Substitutions in a nanobody against a DUF6876 domain protein

The starting design was a nanobody of 119 residues, set against a DUF6876 domain-containing protein from Pseudomonadota with all three of its CDR loops at the interface. Every structure and binding outcome here was computed, and none was measured. Residues are numbered sequentially along each chain, without an antibody numbering scheme.

The target sequence: MDSSQLKHNMAQFTGTENYYRHVLSRMKYTDGVQFFAENAGGGAYWFLDIVGTELIEIQQSQPFISIKLRAQDNKADISATDGNDSPLYKRHIEFTDCPDGVWEFYLIDGIMLLTREY

The starting nanobody: QVQLQESGGGLVQAGGSLRLSCAASGTSVLLSENGWYRQAPGKQREWVAGIELLEPPTYADFVKGRFTISRDNAKNTVFLQMNSLKPEDTAVYYCNRKHLVLKGAESPWGKGTQVTVSS

Predicted starting complex, target first:
Amino acid sequence: MDSSQLKHNMAQFTGTENYYRHVLSRMKYTDGVQFFAENAGGGAYWFLDIVGTELIEIQQSQPFISIKLRAQDNKADISATDGNDSPLYKRHIEFTDCPDGVWEFYLIDGIMLLTREY
Amino acid sequence: QVQLQESGGGLVQAGGSLRLSCAASGTSVLLSENGWYRQAPGKQREWVAGIELLEPPTYADFVKGRFTISRDNAKNTVFLQMNSLKPEDTAVYYCNRKHLVLKGAESPWGKGTQVTVSS
Repeated sequence: MDSSQLKHNMAQFTGTENYYRHVLSRMKYTDGVQFFAENAGGGAYWFLDIVGTELIEIQQSQPFISIKLRAQDNKADISATDGNDSPLYKRHIEFTDCPDGVWEFYLIDGIMLLTREY
Repeated sequence: QVQLQESGGGLVQAGGSLRLSCAASGTSVLLSENGWYRQAPGKQREWVAGIELLEPPTYADFVKGRFTISRDNAKNTVFLQMNSLKPEDTAVYYCNRKHLVLKGAESPWGKGTQVTVSS
């Protein structure tokens, strides 16, 4: 599904019915994050793996983490901040089929969610 | 199962202060809209104050800067600092949490904590 279709479908998630357990970590995620993981390119579970193994460790000192995945031209940059734009994390992804765009998430109390689900 | 426990009430002279606590299990203070409510004898339960992670605290008009709601994320606890207490503040105080993200999840009401303000 292209970037516009993905953005449109993700906008309908304004809360979650279920939490899902990340297979590689203690992180949980919402219906909207599952939709992103299944439908962004050939799948974006690699992104959940990064959040669940690298960002989840920051959660003990940072109860609220804002995450951006900036995808363009088959590359991406992951950045994370606290609620005051203070940088916490940055990583470059050399190759991805994630659709172009800025994809936004929160990580709160070990749960990954879309910003619109809050 | 979600459980809420209010504490910190008691008898105090008018003009005095009390600090109420709301400890919780089975739910997260960070993923909830947290509120304090009160119910005086013969009256309906009324909202007093609220707090959530991403917005400033809110207060009912009748507390007029006398009460302050706060939270301790590590203890999963919400507080209500009550200053300049008046006899009309006499009530049972309850906390409650409304889940912001997980649809259909509700917290039961606890037993509350009695606040009695003598003149």

In CDR1, the nanobody's Ser28 hydrogen-bonded to the target's Asp109. Leu30 rested against the target's Pro63 and made a backbone hydrogen bond to Tyr118, the last residue of the target chain, while Leu31 met Ile108 and Ile111. In CDR2, Leu53 touched the target's Phe64 and Ile108, and Leu54 lay against Phe64, Tyr106 and Tyr118.

In CDR3, Val101 and Lys103 both made backbone-to-backbone hydrogen bonds with the target's Thr16, and Lys103 ran along that loop from Gly15 to Glu17. Leu100 touched the target's Tyr118, Val101 touched Leu113 and Tyr118, and Leu102 touched Tyr19. Each candidate was built from the best design up to that point, which I will call the parent sequence, and compared with it. All substitutions were in the nanobody.

We begin in CDR3 with Val101→Thr, a change that seemed to hurt predicted binding. Valine had bonded through its backbone to the target's Thr16 while its side chain lay against Leu113 and Tyr118. With threonine, the nanobody could not be placed with confidence. Threonine has nearly the same shape but trades a methyl for a hydroxyl, so I infer that this hydrophobic spot accommodated a polar group poorly.

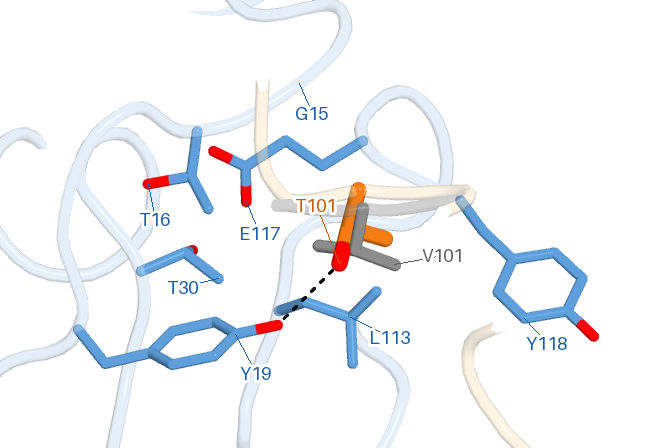
Val101→Thr near the target's Thr16, Leu113 and Tyr118, with the old side chain in gray, the new one in orange and target residues in blue. The close-ups each come from a single predicted structure, whose polar contacts are dashed; the text follows the consensus of the predictions, so the two can differ.

The next candidate carried Leu30→Phe in CDR1. Per the model, binding moved downward relative to the parent sequence. Leucine had touched the target's Pro63 and made the backbone bond to Tyr118, whereas the variant gave no reliable arrangement to inspect. Phenylalanine is also hydrophobic, so its larger, rigid ring may simply have fitted less well.

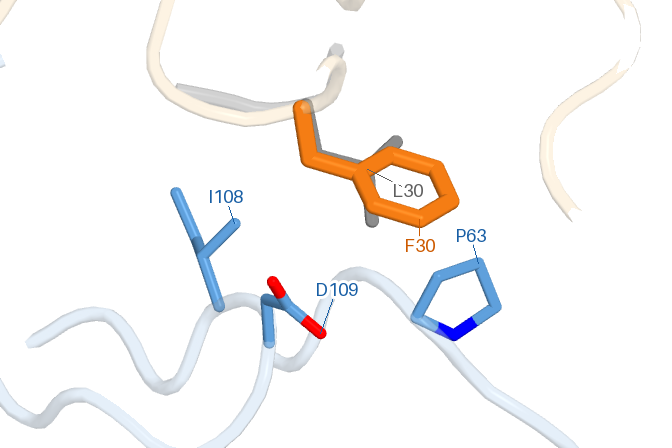
Leu30→Phe beside the target's Pro63, Ile108 and Asp109.

Then came Leu54→Trp in CDR2. Against the parent sequence, this variant won on predicted affinity. Tryptophan met the same target residues as leucine had, Phe64, Tyr106 and Tyr118, and its broad indole ring probably covered those aromatic side chains more fully. Elsewhere, the nanobody's Ser28 settled against the target's Asp109, and Leu31 reached Tyr118. Trp54 was carried forward.

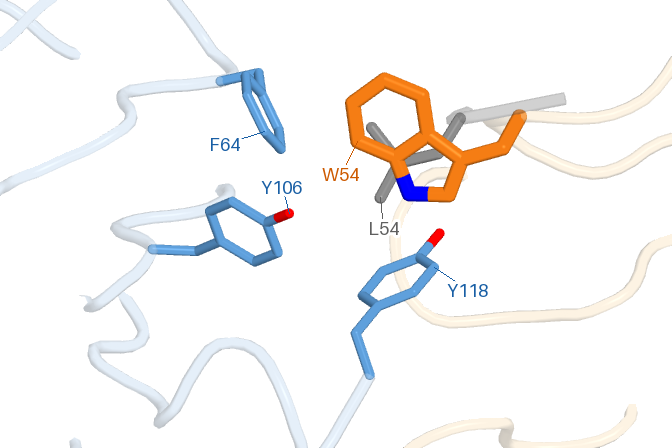
Leu54→Trp among the target's Phe64, Tyr106 and Tyr118.

Staying in CDR2, a candidate combined Glu52→Arg with Leu53→Met, and its predicted affinity went up. Neither residue at position 52 had a steady contact with the target. At position 53, leucine by now lay against the target's Phe64 and Tyr118, and methionine did the same. Its flexible, sulfur-containing chain might suit aromatic rings, or the charge reversal might suit a target that is acidic overall. The contacts did not settle which mattered, and both substitutions joined the parent sequence.

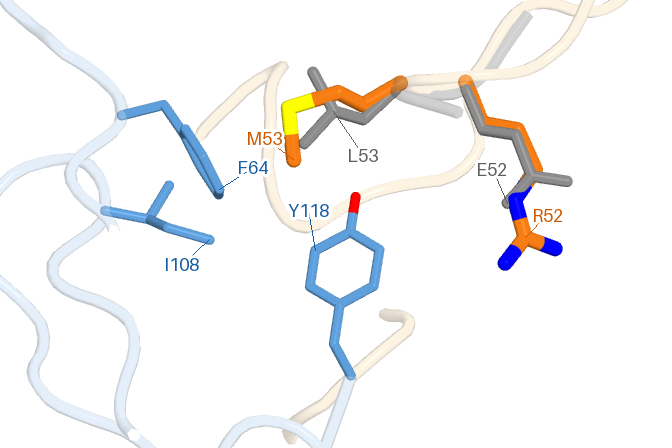
Leu53→Met and Glu52→Arg, with the target's Phe64, Ile108 and Tyr118.

Back in CDR3, Leu102→His was paired with Lys103→Ser. Together they seemed to hurt predicted binding badly. In the parent sequence, Leu102 touched the target's Thr16, Asn18 and Tyr19, while Lys103 lay along Gly15, Thr16 and Glu17 and bonded to the Thr16 backbone. The variant had no dependable binding position. Histidine is more polar than leucine, and serine lacks lysine's reach and charge, so either could have loosened the hold on this loop.

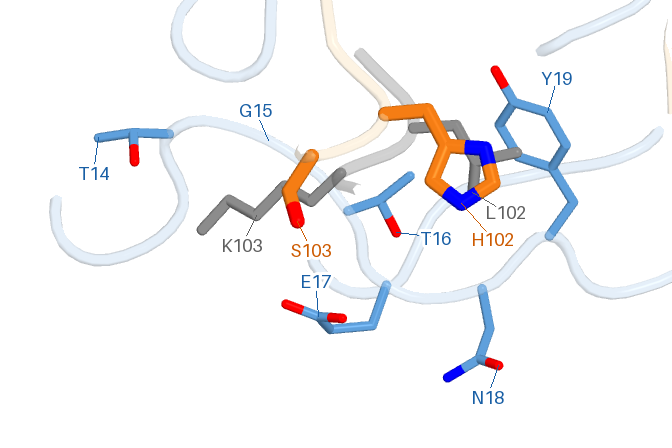
Leu102→His and Lys103→Ser, laid onto the parent's pose beside the target loop from Thr14 to Tyr19.

Another candidate made the single substitution Val101→Lys. Modelled binding moved sharply downward from that of the parent sequence. Valine had kept its backbone bond to the target's Thr16 and now touched Glu117 as well as Leu113 and Tyr118. Although Glu117 offered an opposite charge, the lysine variant found no convincing placement. Together with the threonine result, this suggested a site suited to a compact, nonpolar side chain.

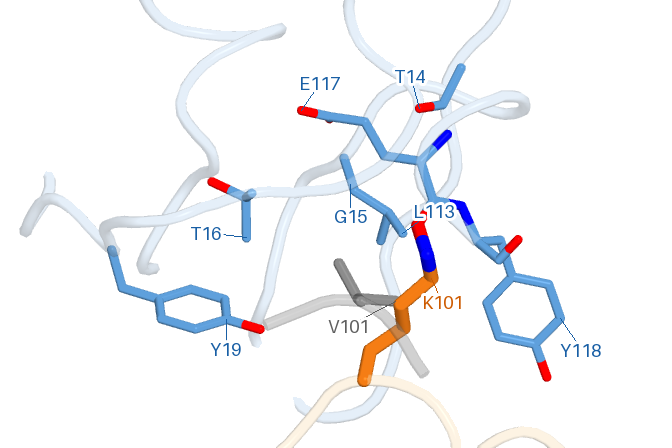
Val101→Lys near the target's Thr16, Leu113, Glu117 and Tyr118.

In CDR1, the Ser28→Asn variant beat the parent sequence on computed affinity. Serine had both touched and hydrogen-bonded to the target's Asp109, and asparagine kept the contact without the bond. Other contacts shifted too. The nanobody's Leu30 gained the target's Phe64, framework Asn73 reached Pro63, and His99 in CDR3 formed a hydrogen bond to Tyr19, while Leu31 lost Ile111 and Tyr118. The benefit may therefore have come from a small reseating of the whole nanobody. Asn28 was kept.

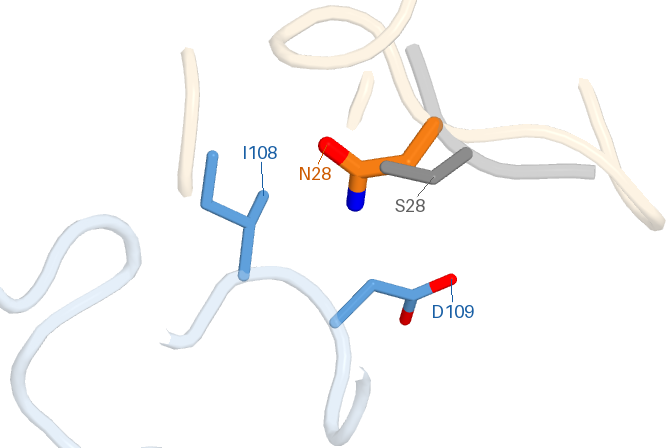
Ser28→Asn next to the target's Ile108 and Asp109.

The following candidate had Glu55→Ala in CDR2 and Glu106→Pro in CDR3, and predicted affinity rose. Neither position touched the target steadily before or after, so the contacts offered no explanation. Removing negative charge could have eased the approach to an acidic target, and proline could have stiffened CDR3, but neither substitution was tested alone. Both passed into the parent sequence.

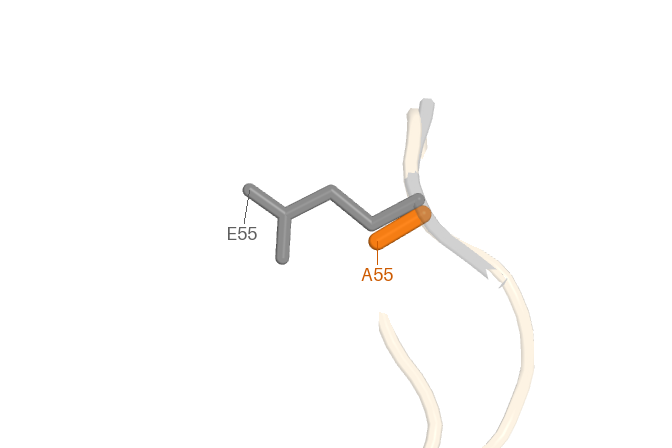
Glu55→Ala, with no target residue close enough to be drawn.

Next were Leu31→Trp in CDR1 and Lys103→Ile in CDR3, which appeared to do great harm to predicted binding. Leu31 had rested on the target's Ile108, and Lys103 had followed the stretch from Gly15 to Glu17, bonding to Thr16. How the variant sat remained uncertain. Tryptophan may have crowded the first site, or branched, uncharged isoleucine may have matched the polar loop poorly, and the pairing left both possibilities open.

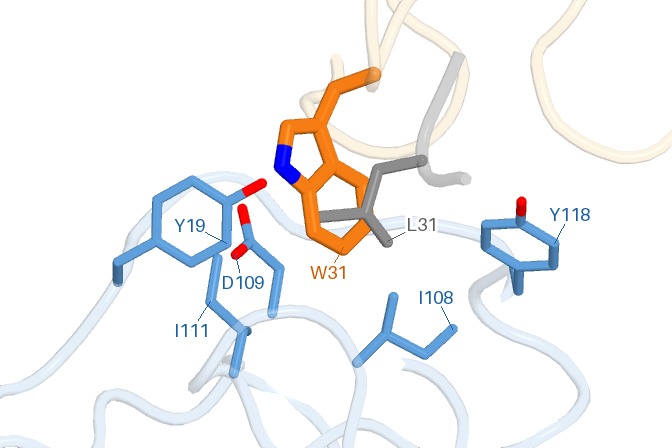
Leu31→Trp near the target's Ile108, Ile111 and Tyr118.

Within CDR1, a candidate joined Asn28→Asp to Leu31→Phe. According to the model, binding fell far below that of the parent sequence. Asparagine had lain against the target's Asp109 and leucine against Ile108, but no trustworthy complex emerged for the variant. Aspartate would bring one negative charge toward another, and phenylalanine would need more room than leucine. This candidate alone could not separate those effects.

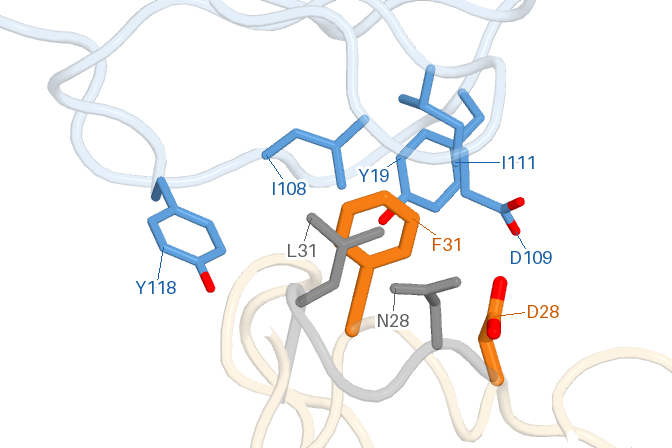
Leu31→Phe and Asn28→Asp, with the target's Ile108, Asp109 and Ile111.

Then Leu30→Met in CDR1 was combined with Trp54→Ile in CDR2. Against the parent sequence, the variant lost heavily on predicted affinity. Leu30 had by now been touching the target's Pro63, Phe64 and Ile108, and of these methionine kept only Pro63, along with the backbone bond to Tyr118. Isoleucine still met Phe64 and Tyr118, as tryptophan had, but with a smaller side chain and no ring.

Elsewhere, the nanobody's Asn28 gained a hydrogen bond to the target's Asp109, while Asn73 left Pro63, His99 lost its bond to Tyr19, and Leu102 left Asn18. Poorer coverage of the hydrophobic surface is a plausible reading, though it cannot be assigned to one substitution.

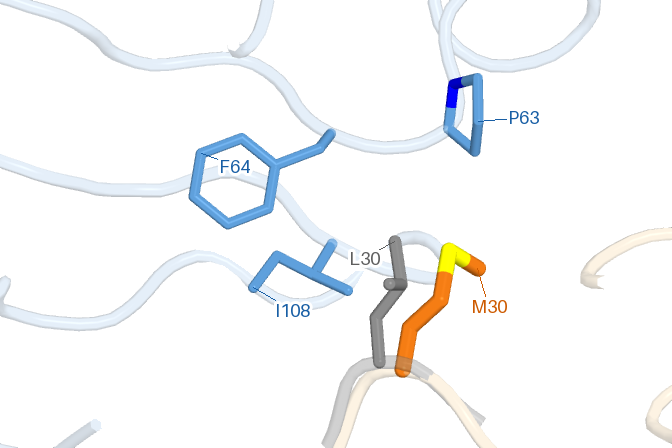
Leu30→Met against the target's Pro63, Phe64 and Ile108.

Leu102→His was then tried on its own in CDR3, and predicted affinity went down steeply. Leucine had touched the target's Thr16, Asn18 and Tyr19, and with histidine the nanobody's position was again unresolved. This substitution was thus damaging even with Lys103 intact, which left the cost of the earlier serine unknown. Despite the polar neighbors, the site seemed to prefer an aliphatic side chain to a polar ring.

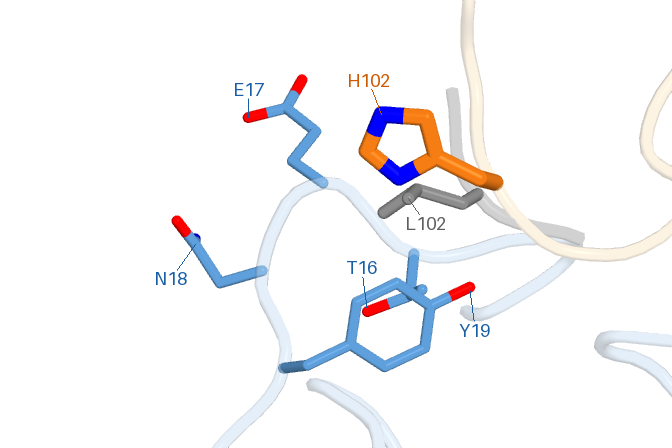
Leu102→His beside the target's Thr16, Asn18 and Tyr19.

Asn28→Asp in CDR1 was also made alone, and it seemed to hurt modelled binding severely. Where neutral asparagine had rested against the target's Asp109, aspartate put a like charge close to it. The nanobody also lost the contacts that had arrived with Asn28, those of Leu30 with Phe64, Asn73 with Pro63 and His99 with Tyr19. Since the two side chains are almost the same size, repulsion is the likeliest cause.

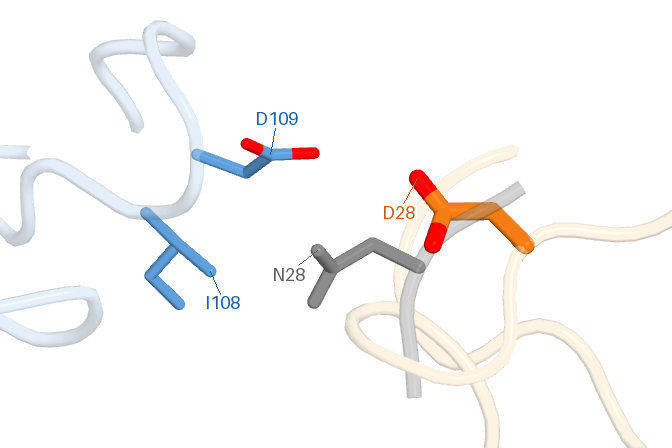
Asn28→Asp next to the target's Ile108 and Asp109.

A further candidate carried Leu31→Phe in CDR1 and Leu102→Tyr in CDR3. Computed binding moved a long way downward relative to the parent sequence. The first leucine had touched the target's Ile108, and the second Thr16, Asn18 and Tyr19. With aromatic rings at both sites, the model gave no credible fit. Crowding would agree with the other results at these positions, although Leu31 was never changed alone.

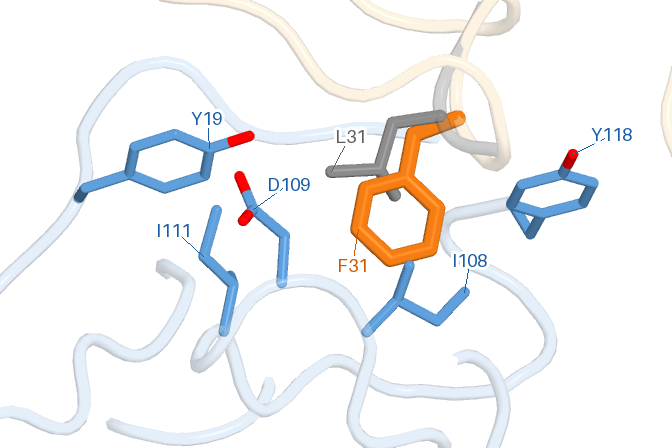
Leu31→Phe, laid onto the parent's pose near the target's Ile108, Ile111 and Tyr118.

In CDR1 again, the Leu30→Arg variant trailed the parent sequence by a wide margin in predicted affinity. Leucine had nestled against the target's Pro63, Phe64 and Ile108, with its backbone bonded to Tyr118. The arginine variant could not be positioned reliably, even with the target's Asp109 nearby as a possible partner. Considering phenylalanine and methionine too, I infer that this site favored leucine's branched shape as well as its hydrophobicity.

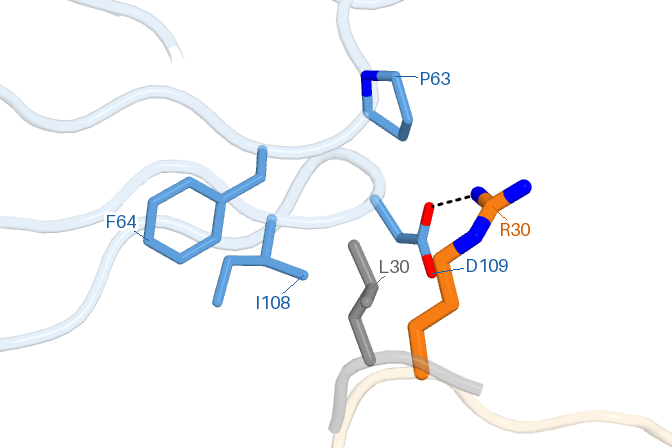
Leu30→Arg near the target's Pro63, Phe64, Ile108 and Asp109.

Asn28→Ser and Met53→Leu together restored two starting residues, in CDR1 and CDR2, and predicted affinity went down. Serine touched the target's Asp109, as asparagine had, and recovered the hydrogen bond. Leucine met Phe64 and Tyr118 just as methionine had, and the nanobody's Leu31 regained Ile111. These contacts did not explain the decline. It agreed with the earlier gain from Asn28, but left the separate value of Met53 undecided.

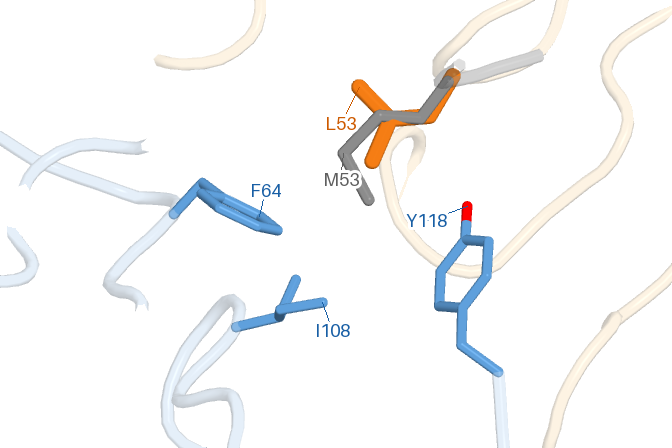
Met53→Leu near the target's Phe64, Ile108 and Tyr118.

The best design overall therefore carried Ser28→Asn, Glu52→Arg, Leu53→Met, Leu54→Trp, Glu55→Ala and Glu106→Pro. It was predicted to bind far better than the starting nanobody, and its interface was modelled with confidence.

The final nanobody: QVQLQESGGGLVQAGGSLRLSCAASGTNVLLSENGWYRQAPGKQREWVAGIRMWAPPTYADFVKGRFTISRDNAKNTVFLQMNSLKPEDTAVYYCNRKHLVLKGAPSPWGKGTQVTVSS

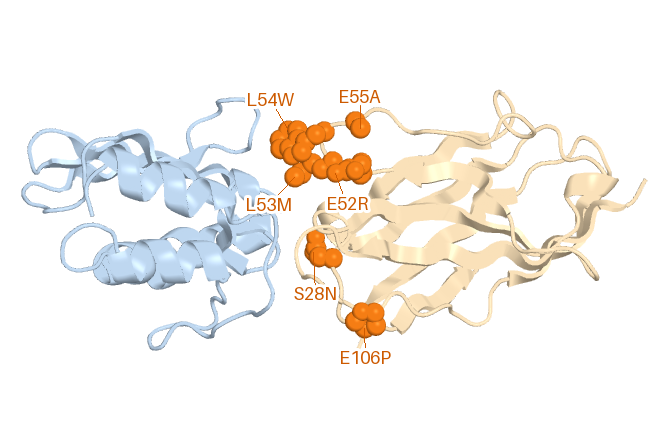
The whole final complex, with the target in pale blue, the nanobody in pale orange and the side chains that differ from the start as orange spheres.

So what did this target want? On its hydrophobic surface, the predictions favored a large aromatic residue, the nanobody's Trp54, against the target's Phe64 and Tyr118, with a nonpolar neighbor at position 53. They favored leucine at position 30 against Pro63, Phe64 and Ile108 and, less certainly, at position 31 against Ile108. Beside the target's Asp109, neutral Asn28 did best, even without a hydrogen bond.

In CDR3, the predictions favored compact, nonpolar Val101 against the target's Leu113 and Tyr118, and aliphatic Leu102 along the loop from Thr16 to Tyr19. The best design also kept Lys103, which, like Val101, bonded to the target's Thr16 backbone, though lysine was only ever replaced alongside another substitution. The predictions argued against negative charge at nanobody position 28, polar or charged side chains at 101, charge at 30, and rings at 30, 102 and possibly 31.